The target is a Tir chaperone family protein from Desulfovibrionaceae.

Target sequence: MVSLDDKVRALAVTAGWKPPRPEKDGSYRFRLEDGLDLKIFSPDGRWCFLLAELLSLPEAGHDRDSLLRNVAGQQAGICRERASVVALEHQEDPAARDRDRLILQSRMPVDVPQQRFDDAVRDFLNDLAWWKKSLGGSPREELSSMFSLSGTFFGGVY

Starting minibinder: QEESGVEILQKQFGLSSEEAKKFMEFIGLSEEEMREILKENSEKLEFKFKHFIKLFLEFLKSKQ

Predicted starting complex, target first:
Amino acid sequence: MVSLDDKVRALAVTAGWKPPRPEKDGSYRFRLEDGLDLKIFSPDGRWCFLLAELLSLPEAGHDRDSLLRNVAGQQAGICRERASVVALEHQEDPAARDRDRLILQSRMPVDVPQQRFDDAVRDFLNDLAWWKKSLGGSPREELSSMFSLSGTFFGGVY
Amino acid sequence: QEESGVEILQKQFGLSSEEAKKFMEFIGLSEEEMREILKENSEKLEFKFKHFIKLFLEFLKSKQ
């Protein structure tokens, strides 16, 4: 089995990125242009995960509800076509509860050919850029407009 | 002869019957479409649905 280290190092060469050093936990982190921050890791040696932060969740209330509704509705429309998925990351520490965040994740077998690994990373970064643009830290009304633009679909499936 | 999409969601993801019905209505999948998706033995798709369902349930709770 080709190691994750070998795949990540080869990816960096192909993409023209600085070769990363692994973090203490064995993960690899790429800090890319436009504030994109990609994490690659394989906690079990069988699955490789791609992970990136999308945004911190607002406190419980209307803004959080609207954001979750918007994200869930958009994901319903694209879930079957994309390998990535938006996930909720709960903080286990109660003191960090207000640091809950939405992340983008994708999973693939560690042993995929290098080309498929590289393609998956590129697709993931395209998806990440799409979500960051779509969710851009916009005011509450802009998020509501996104729901209204879709008409009657979010929060009530037709 | 075969499990409904609701039964599969309950069994695989631990949803109540009501939650499973709401999820399927929300994403717009029929019983047959859900069965076909899950029959494919697609670990990638199952991974996505696990996270999607968790996000959807959080949305339902916050609307309470």
């Amino acid at each position: 089995m080709v190691s994750l280290d070998d795949k990540v190092r080869a990816l960096a060469v192909t993409a023209g990125w600085k070769p990363p050093r692994p973090e203490k936990d064995g993960s690899y982190r790429f800090r890319l242009e436009d504030g994109l921050d990609l994490k690659i890791f394989s906690p079990d040696g069988r699955w490789c995960f791609l992970l990136a932060e999308l945004l911190s969740l607002p406190e419980a209330g209307h803004d959080r509800d609207s954001l979750l509704r918007n994200v869930a509705g958009q994901q319903a429309g694209i879930c079957r076509e994309r390998a990535s998925v938006v996930a909720l990351e709960h903080q286990e520490d109660p003191a960090a509860r207000d640091r809950d965040r939405l992340i983008l994740q994708s999973r693939m077998p560690v042993d995929v050919p290098q080309q498929r690994f590289d393609d998956a990373v590129r697709d993931f970064l395209n998806d990440l850029a799409w979500w960051k643009k779509s969710l851009g830290g916009s005011p509450r009304e802009e998020l509501s407009s996104m729901f209204s633009l879709s008409g009657t679909f979010f929060g009530g499936v037709y | 002869q075969e499990e409904s999409g609701v039964e599969i969601l309950q069994k695989q993801f631990g949803l109540s019957s009501e939650e499973a019905k709401k999820f399927m209505e929300f994403i717009g999948l029929s019983e047959e479409e859900m069965r076909e998706i899950l029959k494919e033995n697609s670990e990638k798709l199952e991974f996505k649905f696990k996270h999607f369902i968790k996000l959807f349930l959080e949305f339902l709770k916050s609307k309470q």

Every structure here is predicted, and every binding outcome is computed from those structures rather than measured.

The F52Y change is predicted to help binding. On binder helix 4, F52 rests against target A72, Q75 and A76. Tyrosine keeps Q75 but trades the alanines for target C79 and V85. Its hydroxyl makes no hydrogen bond in this model, so the gain may come from reseating the ring. F52Y is carried forward.

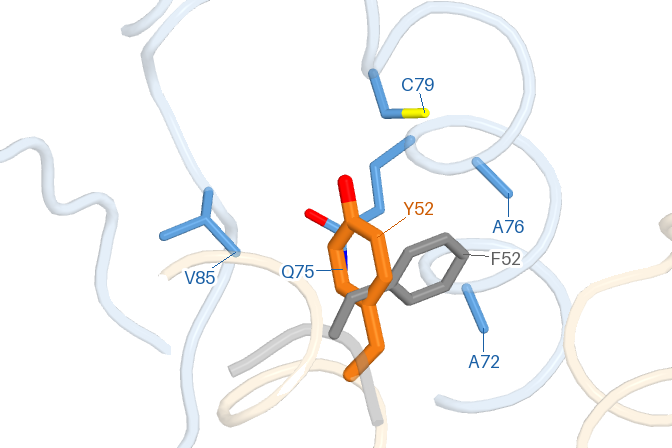
F52Y beside target A72, Q75, A76, C79 and V85, with the old side chain gray, the new one orange and target residues blue. The close-ups each come from a single predicted structure, whose polar contacts are dashed; the text goes by what most predictions agree on, which may be fewer bonds.

Once I37Q+E43S+Y52L is in the sequence, affinity is expected to be far lower. Beforehand, binder I37 touches target C79 and R80, binder E43 meets target W47 and R107, and the tyrosine covers target Q75, C79 and V85. The mutant cannot be placed reliably on the target, so no new contacts explain the loss. It is dropped.

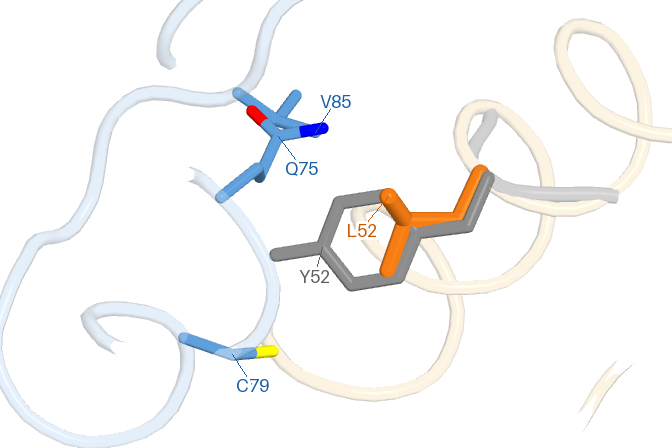
Y52L beside target Q75, C79 and V85.

The computed verdict on L29I+E40L+K48I is reduced binding. Binder loop position 29 lets go of target A76, and position 40 on helix 3 loses its salt bridge to target R80. Isoleucine at 48 cannot replace the lysine's hydrogen bonds to the target backbone at C79 and R82. Any of these losses could matter, and no edit is kept.

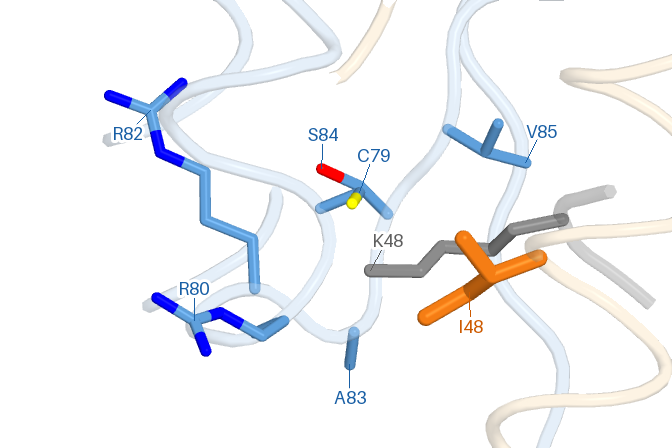
K48I beside target C79, R82, A83 and V85.

With L29Y+L45I+E58A, the binder's modelled hold on the target tightens greatly. Y29 adds a hydrogen bond to the backbone of target A76, while binder Y52 gains one to the backbone of target Q75. Binder I45 only grazes target C79, and A58 gives up a salt bridge to target R64 and most contact with target L57, L68 and L88. The new bonds may help, as may removing a charge from among leucines. This becomes the best design so far.

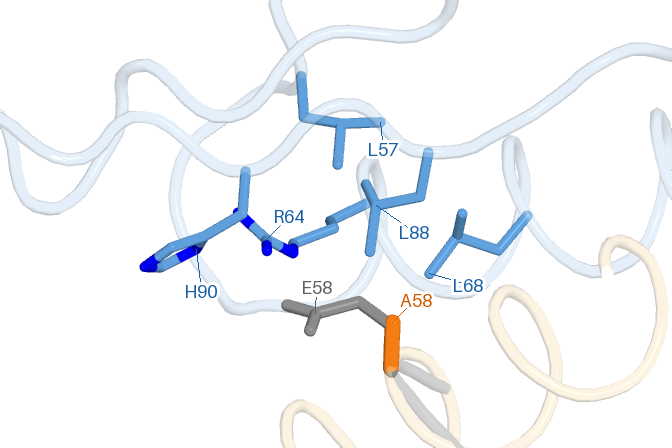
E58A beside target L57, R64, L68 and L88.

I37Y is predicted to make a far looser binder than the best design so far. On helix 3, the tyrosine keeps target R80 but loses C79, and binder Y29 loses both its packing and its hydrogen bond with target A76. The ring is probably too bulky here and disturbs its neighbors. Isoleucine stays.

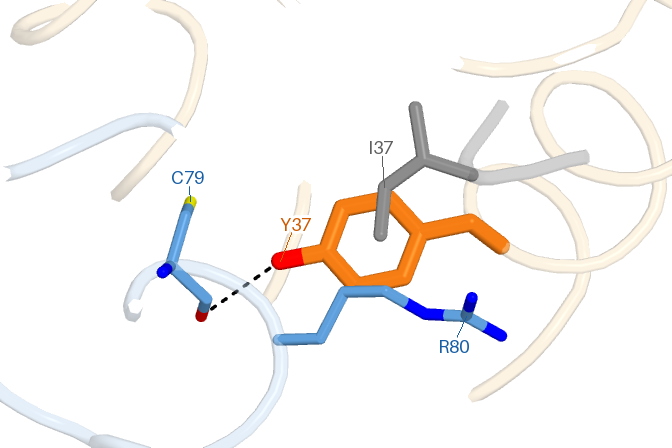
I37Y beside target C79 and R80.

The L55R change is predicted to hurt binding badly. L55, on binder helix 4, lies against target L88, whereas the arginine mutant has no dependable bound arrangement. A plausible reason is the cost of burying a long, charged side chain on a hydrophobic surface. Leucine is retained.

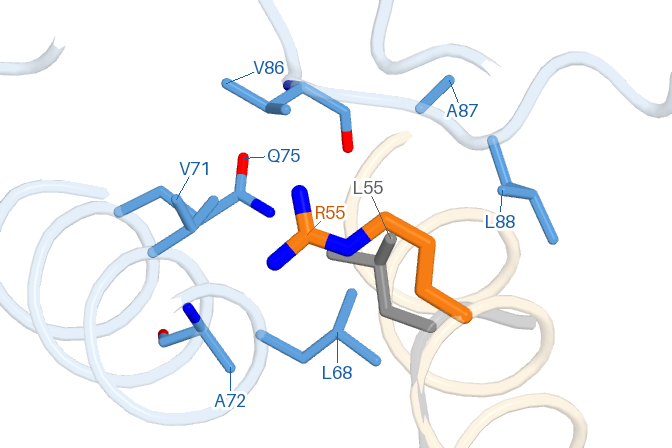
L55R laid onto the earlier design's pose, near target L68, V71, V86 and L88.

Once Y29F+F47W+K63N is in place, predicted affinity is essentially unchanged. F29 still touches target A76, but the hydrogen bonds from binder positions 29 and 52 to the target backbone disappear. Tryptophan at 47 covers the same target strand residues as phenylalanine: F49, V85, Q105, S106 and R107. Binder position 63 only brushes target D65 either way. The edits are not adopted.

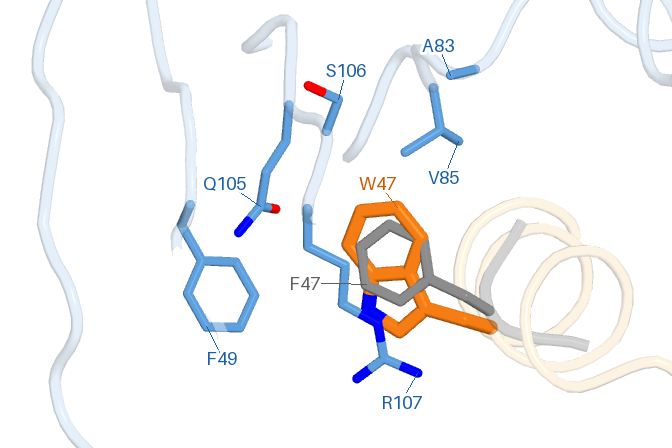
F47W beside target F49, V85, Q105, S106 and R107.

For H51T, the predicted verdict is reduced binding. Both side chains reach from helix 4 to target V85 and A87, so the direct contacts do not explain the result. Threonine may fill the space less well, and binder L55 also shifts from target L88 to A72. Histidine stays.

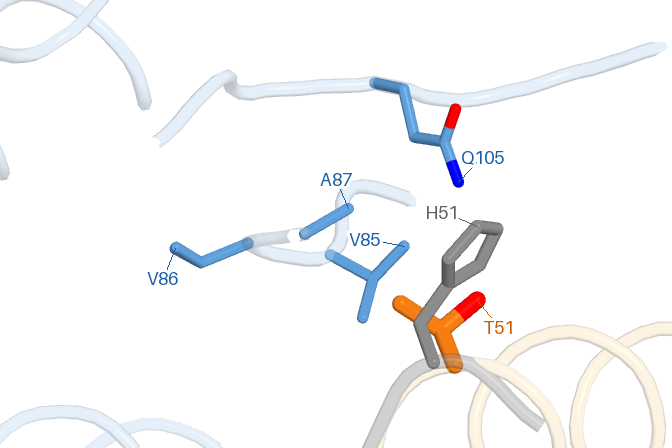
H51T beside target V85, A87 and Q105.

With A20V+K21E+A58E, the binder's computed hold loosens. Positions 20 and 21 on helix 2 make no lasting target contact before or after. Binder E58 regains the salt bridge to target R64 and packing against target L68 and L88. That bridge may not repay the cost of stripping water from the acid, although the helix 2 edits could also act indirectly. The mutant is discarded.

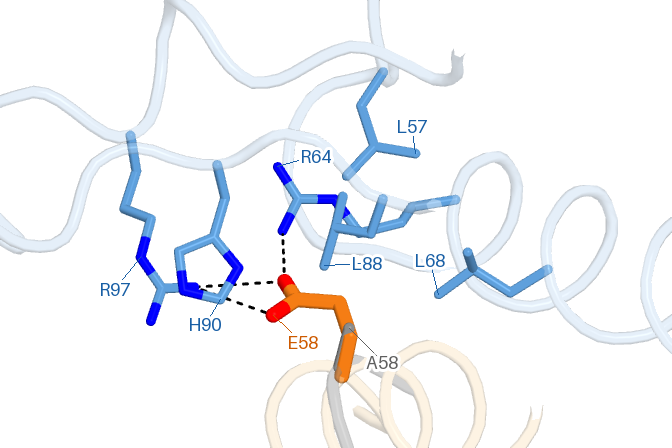
A58E beside target R64, L68 and L88.

Y29M+I45L+F49I is expected to give a much looser binder than the best design so far. Methionine touches target A76 but cannot donate the tyrosine's hydrogen bond. Binder position 45 still skims target C79, while 49 loses its faint contact there. Binder I27 and Y52 also leave target A76, and binder I37 leaves target R80, suggesting a wider shift in packing. None of this is kept.

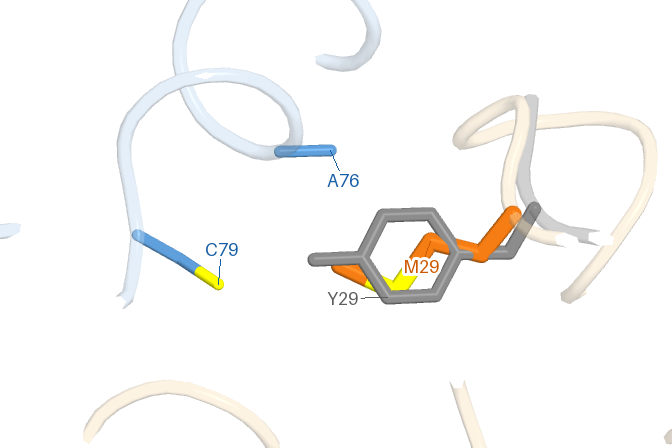
Y29M beside target A76 and C79.

The E18K+F47W+L55I change is predicted to be neutral for binding. Position 18 on binder helix 2 remains outside the interface, and tryptophan again keeps the phenylalanine's partners. Isoleucine at 55 exchanges target L88 for L68 and V86, apparently one adequate hydrophobic fit for another. The best design so far stands.

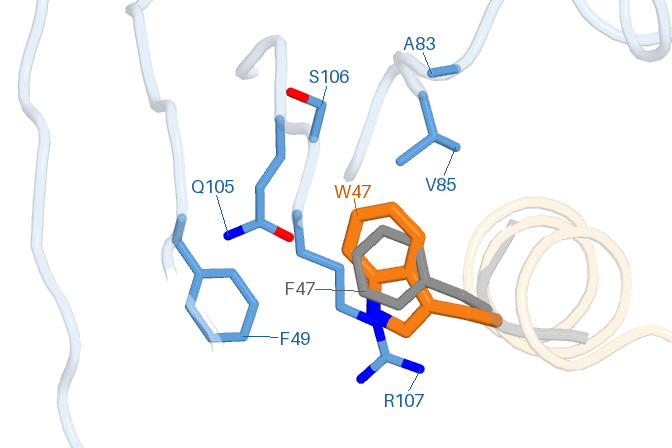
F47W against target F49, V85 and Q105 to R107.

Once F47W+A58Y+K63N is in the sequence, affinity is predicted to be higher. Where alanine hardly reached the target, Y58 lies against target L57, R64, L68, L88 and D100 and hydrogen bonds to R64 and D100. An uncharged ring with a polar tip seems suited to this mixed patch. Binder N63 now hydrogen bonds to target D65, and binder W47 keeps the same partners. No edit is isolated here, and all three are carried forward.

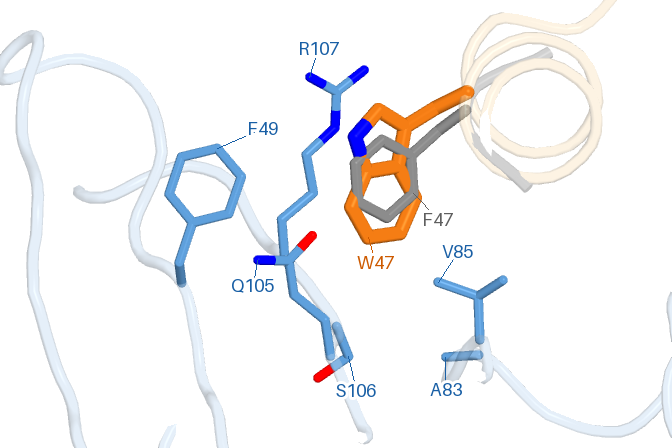
F47W among target F49, A83, V85 and R107.

The modelled verdict on Y29F+K44D+L55I is roughly unchanged binding. F29 loses the hydrogen bond to target A76, while D44 on binder helix 4 forms a salt bridge to target R107 where lysine had no stable contact. I55 keeps target L68 and adds V86. Gains and losses may cancel, or each may be small. The edits are set aside.

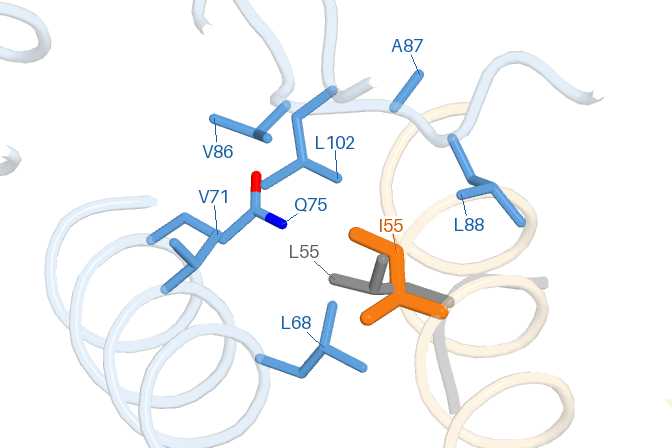
L55I beside target L68, V86 and L88.

With E40Y+Y52V+Y58D, the predicted hold on the target loosens. Y40 forfeits the salt bridge to target R80. V52 loses target C79, V85 and the bond to the Q75 backbone. D58 pairs with target R64, but leaves target L57 and L68 and puts its negative charge near target D100. Each edit offers a possible cause, and none is retained.

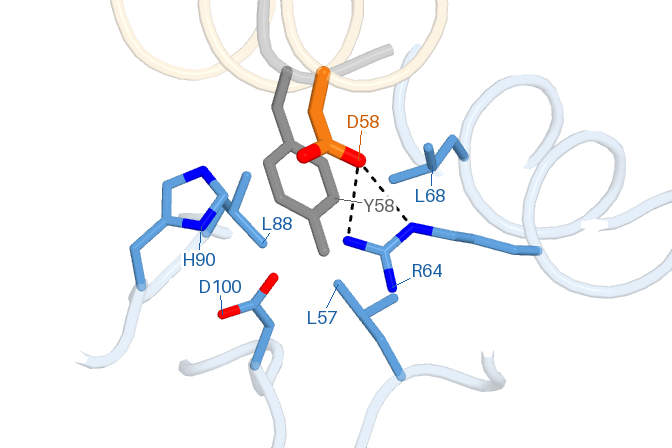
Y58D beside target L57, R64, L68, L88 and D100.

I37V+E43Q+K48L is expected to leave the binder neither tighter nor looser than the best design so far. V37 draws back from target C79 and R80, and Q43 loses a salt bridge to target R107. L48 keeps target C79 and V85 but drops the lysine's hydrogen bonds. Binder K44 now bonds to the target backbone at C79, R80 and R82, which may compensate. The mutant is not carried forward.

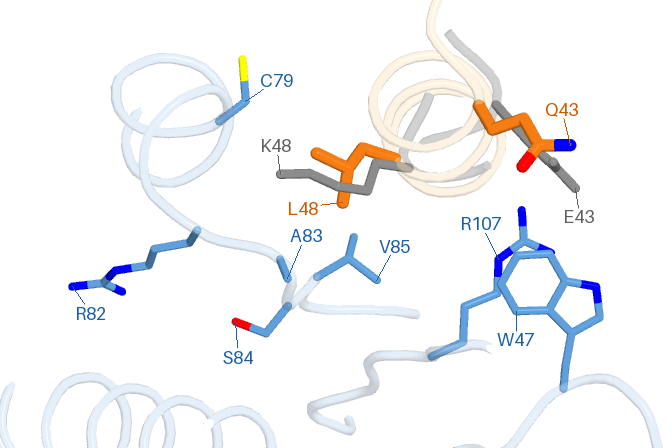
K48L and E43Q beside target W47, C79, R82, V85 and R107.

The E2Y+K48Y+H51N change is predicted to hurt binding severely. Binder position 2, in a loop, stays clear of the target. Y48 touches target Q75, C79 and V85 but loses the backbone bonds to C79 and R82, and this time no lysine steps in. N51 keeps target V85 and A87 but loses a hydrogen bond to Q105. Binder I27, I37 and Y52 also shed packing, so several losses probably contribute. The edits are dropped.

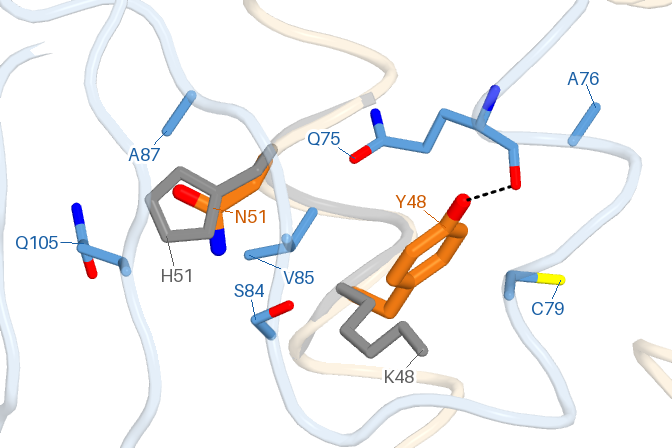
K48Y and H51N beside target Q75, C79, V85, A87 and Q105.

The best design overall carries L29Y+L45I+F47W+F52Y+E58Y+K63N and is predicted to bind far better than the start, with a confidently modelled interface.

Final sequence: QEESGVEILQKQFGLSSEEAKKFMEFIGYSEEEMREILKENSEKIEWKFKHYIKLFLYFLKSNQ

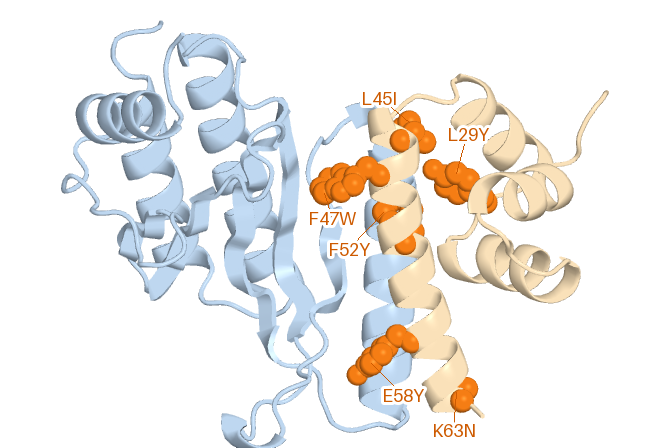
The final complex, with the target pale blue, the binder pale orange and side chains that differ from the start as orange spheres.

The predictions favor a binder whose helix 4 lays aromatic and hydrophobic side chains along this target. That means phenylalanine or tryptophan at 47 over the strands, histidine at 51 against target V85 and A87, tyrosine at 52 beside target Q75 and C79, and leucine or isoleucine at 55. The best design also has tyrosine at 58, spanning the target's leucine patch and its charged neighbors R64 and D100.

Around target A76 to R82, the predictions favor an aromatic ring at binder position 29, a compact aliphatic residue at 37, glutamate at 40 facing target R80, and a lysine able to bond to the target backbone, normally K48. They disfavor tyrosine at 37, threonine at 51 and arginine at 55. With less certainty, because the edits come in groups, they also argue against an acid at 58, an aliphatic residue at 52, and losing the lysine's backbone bonds without a replacement.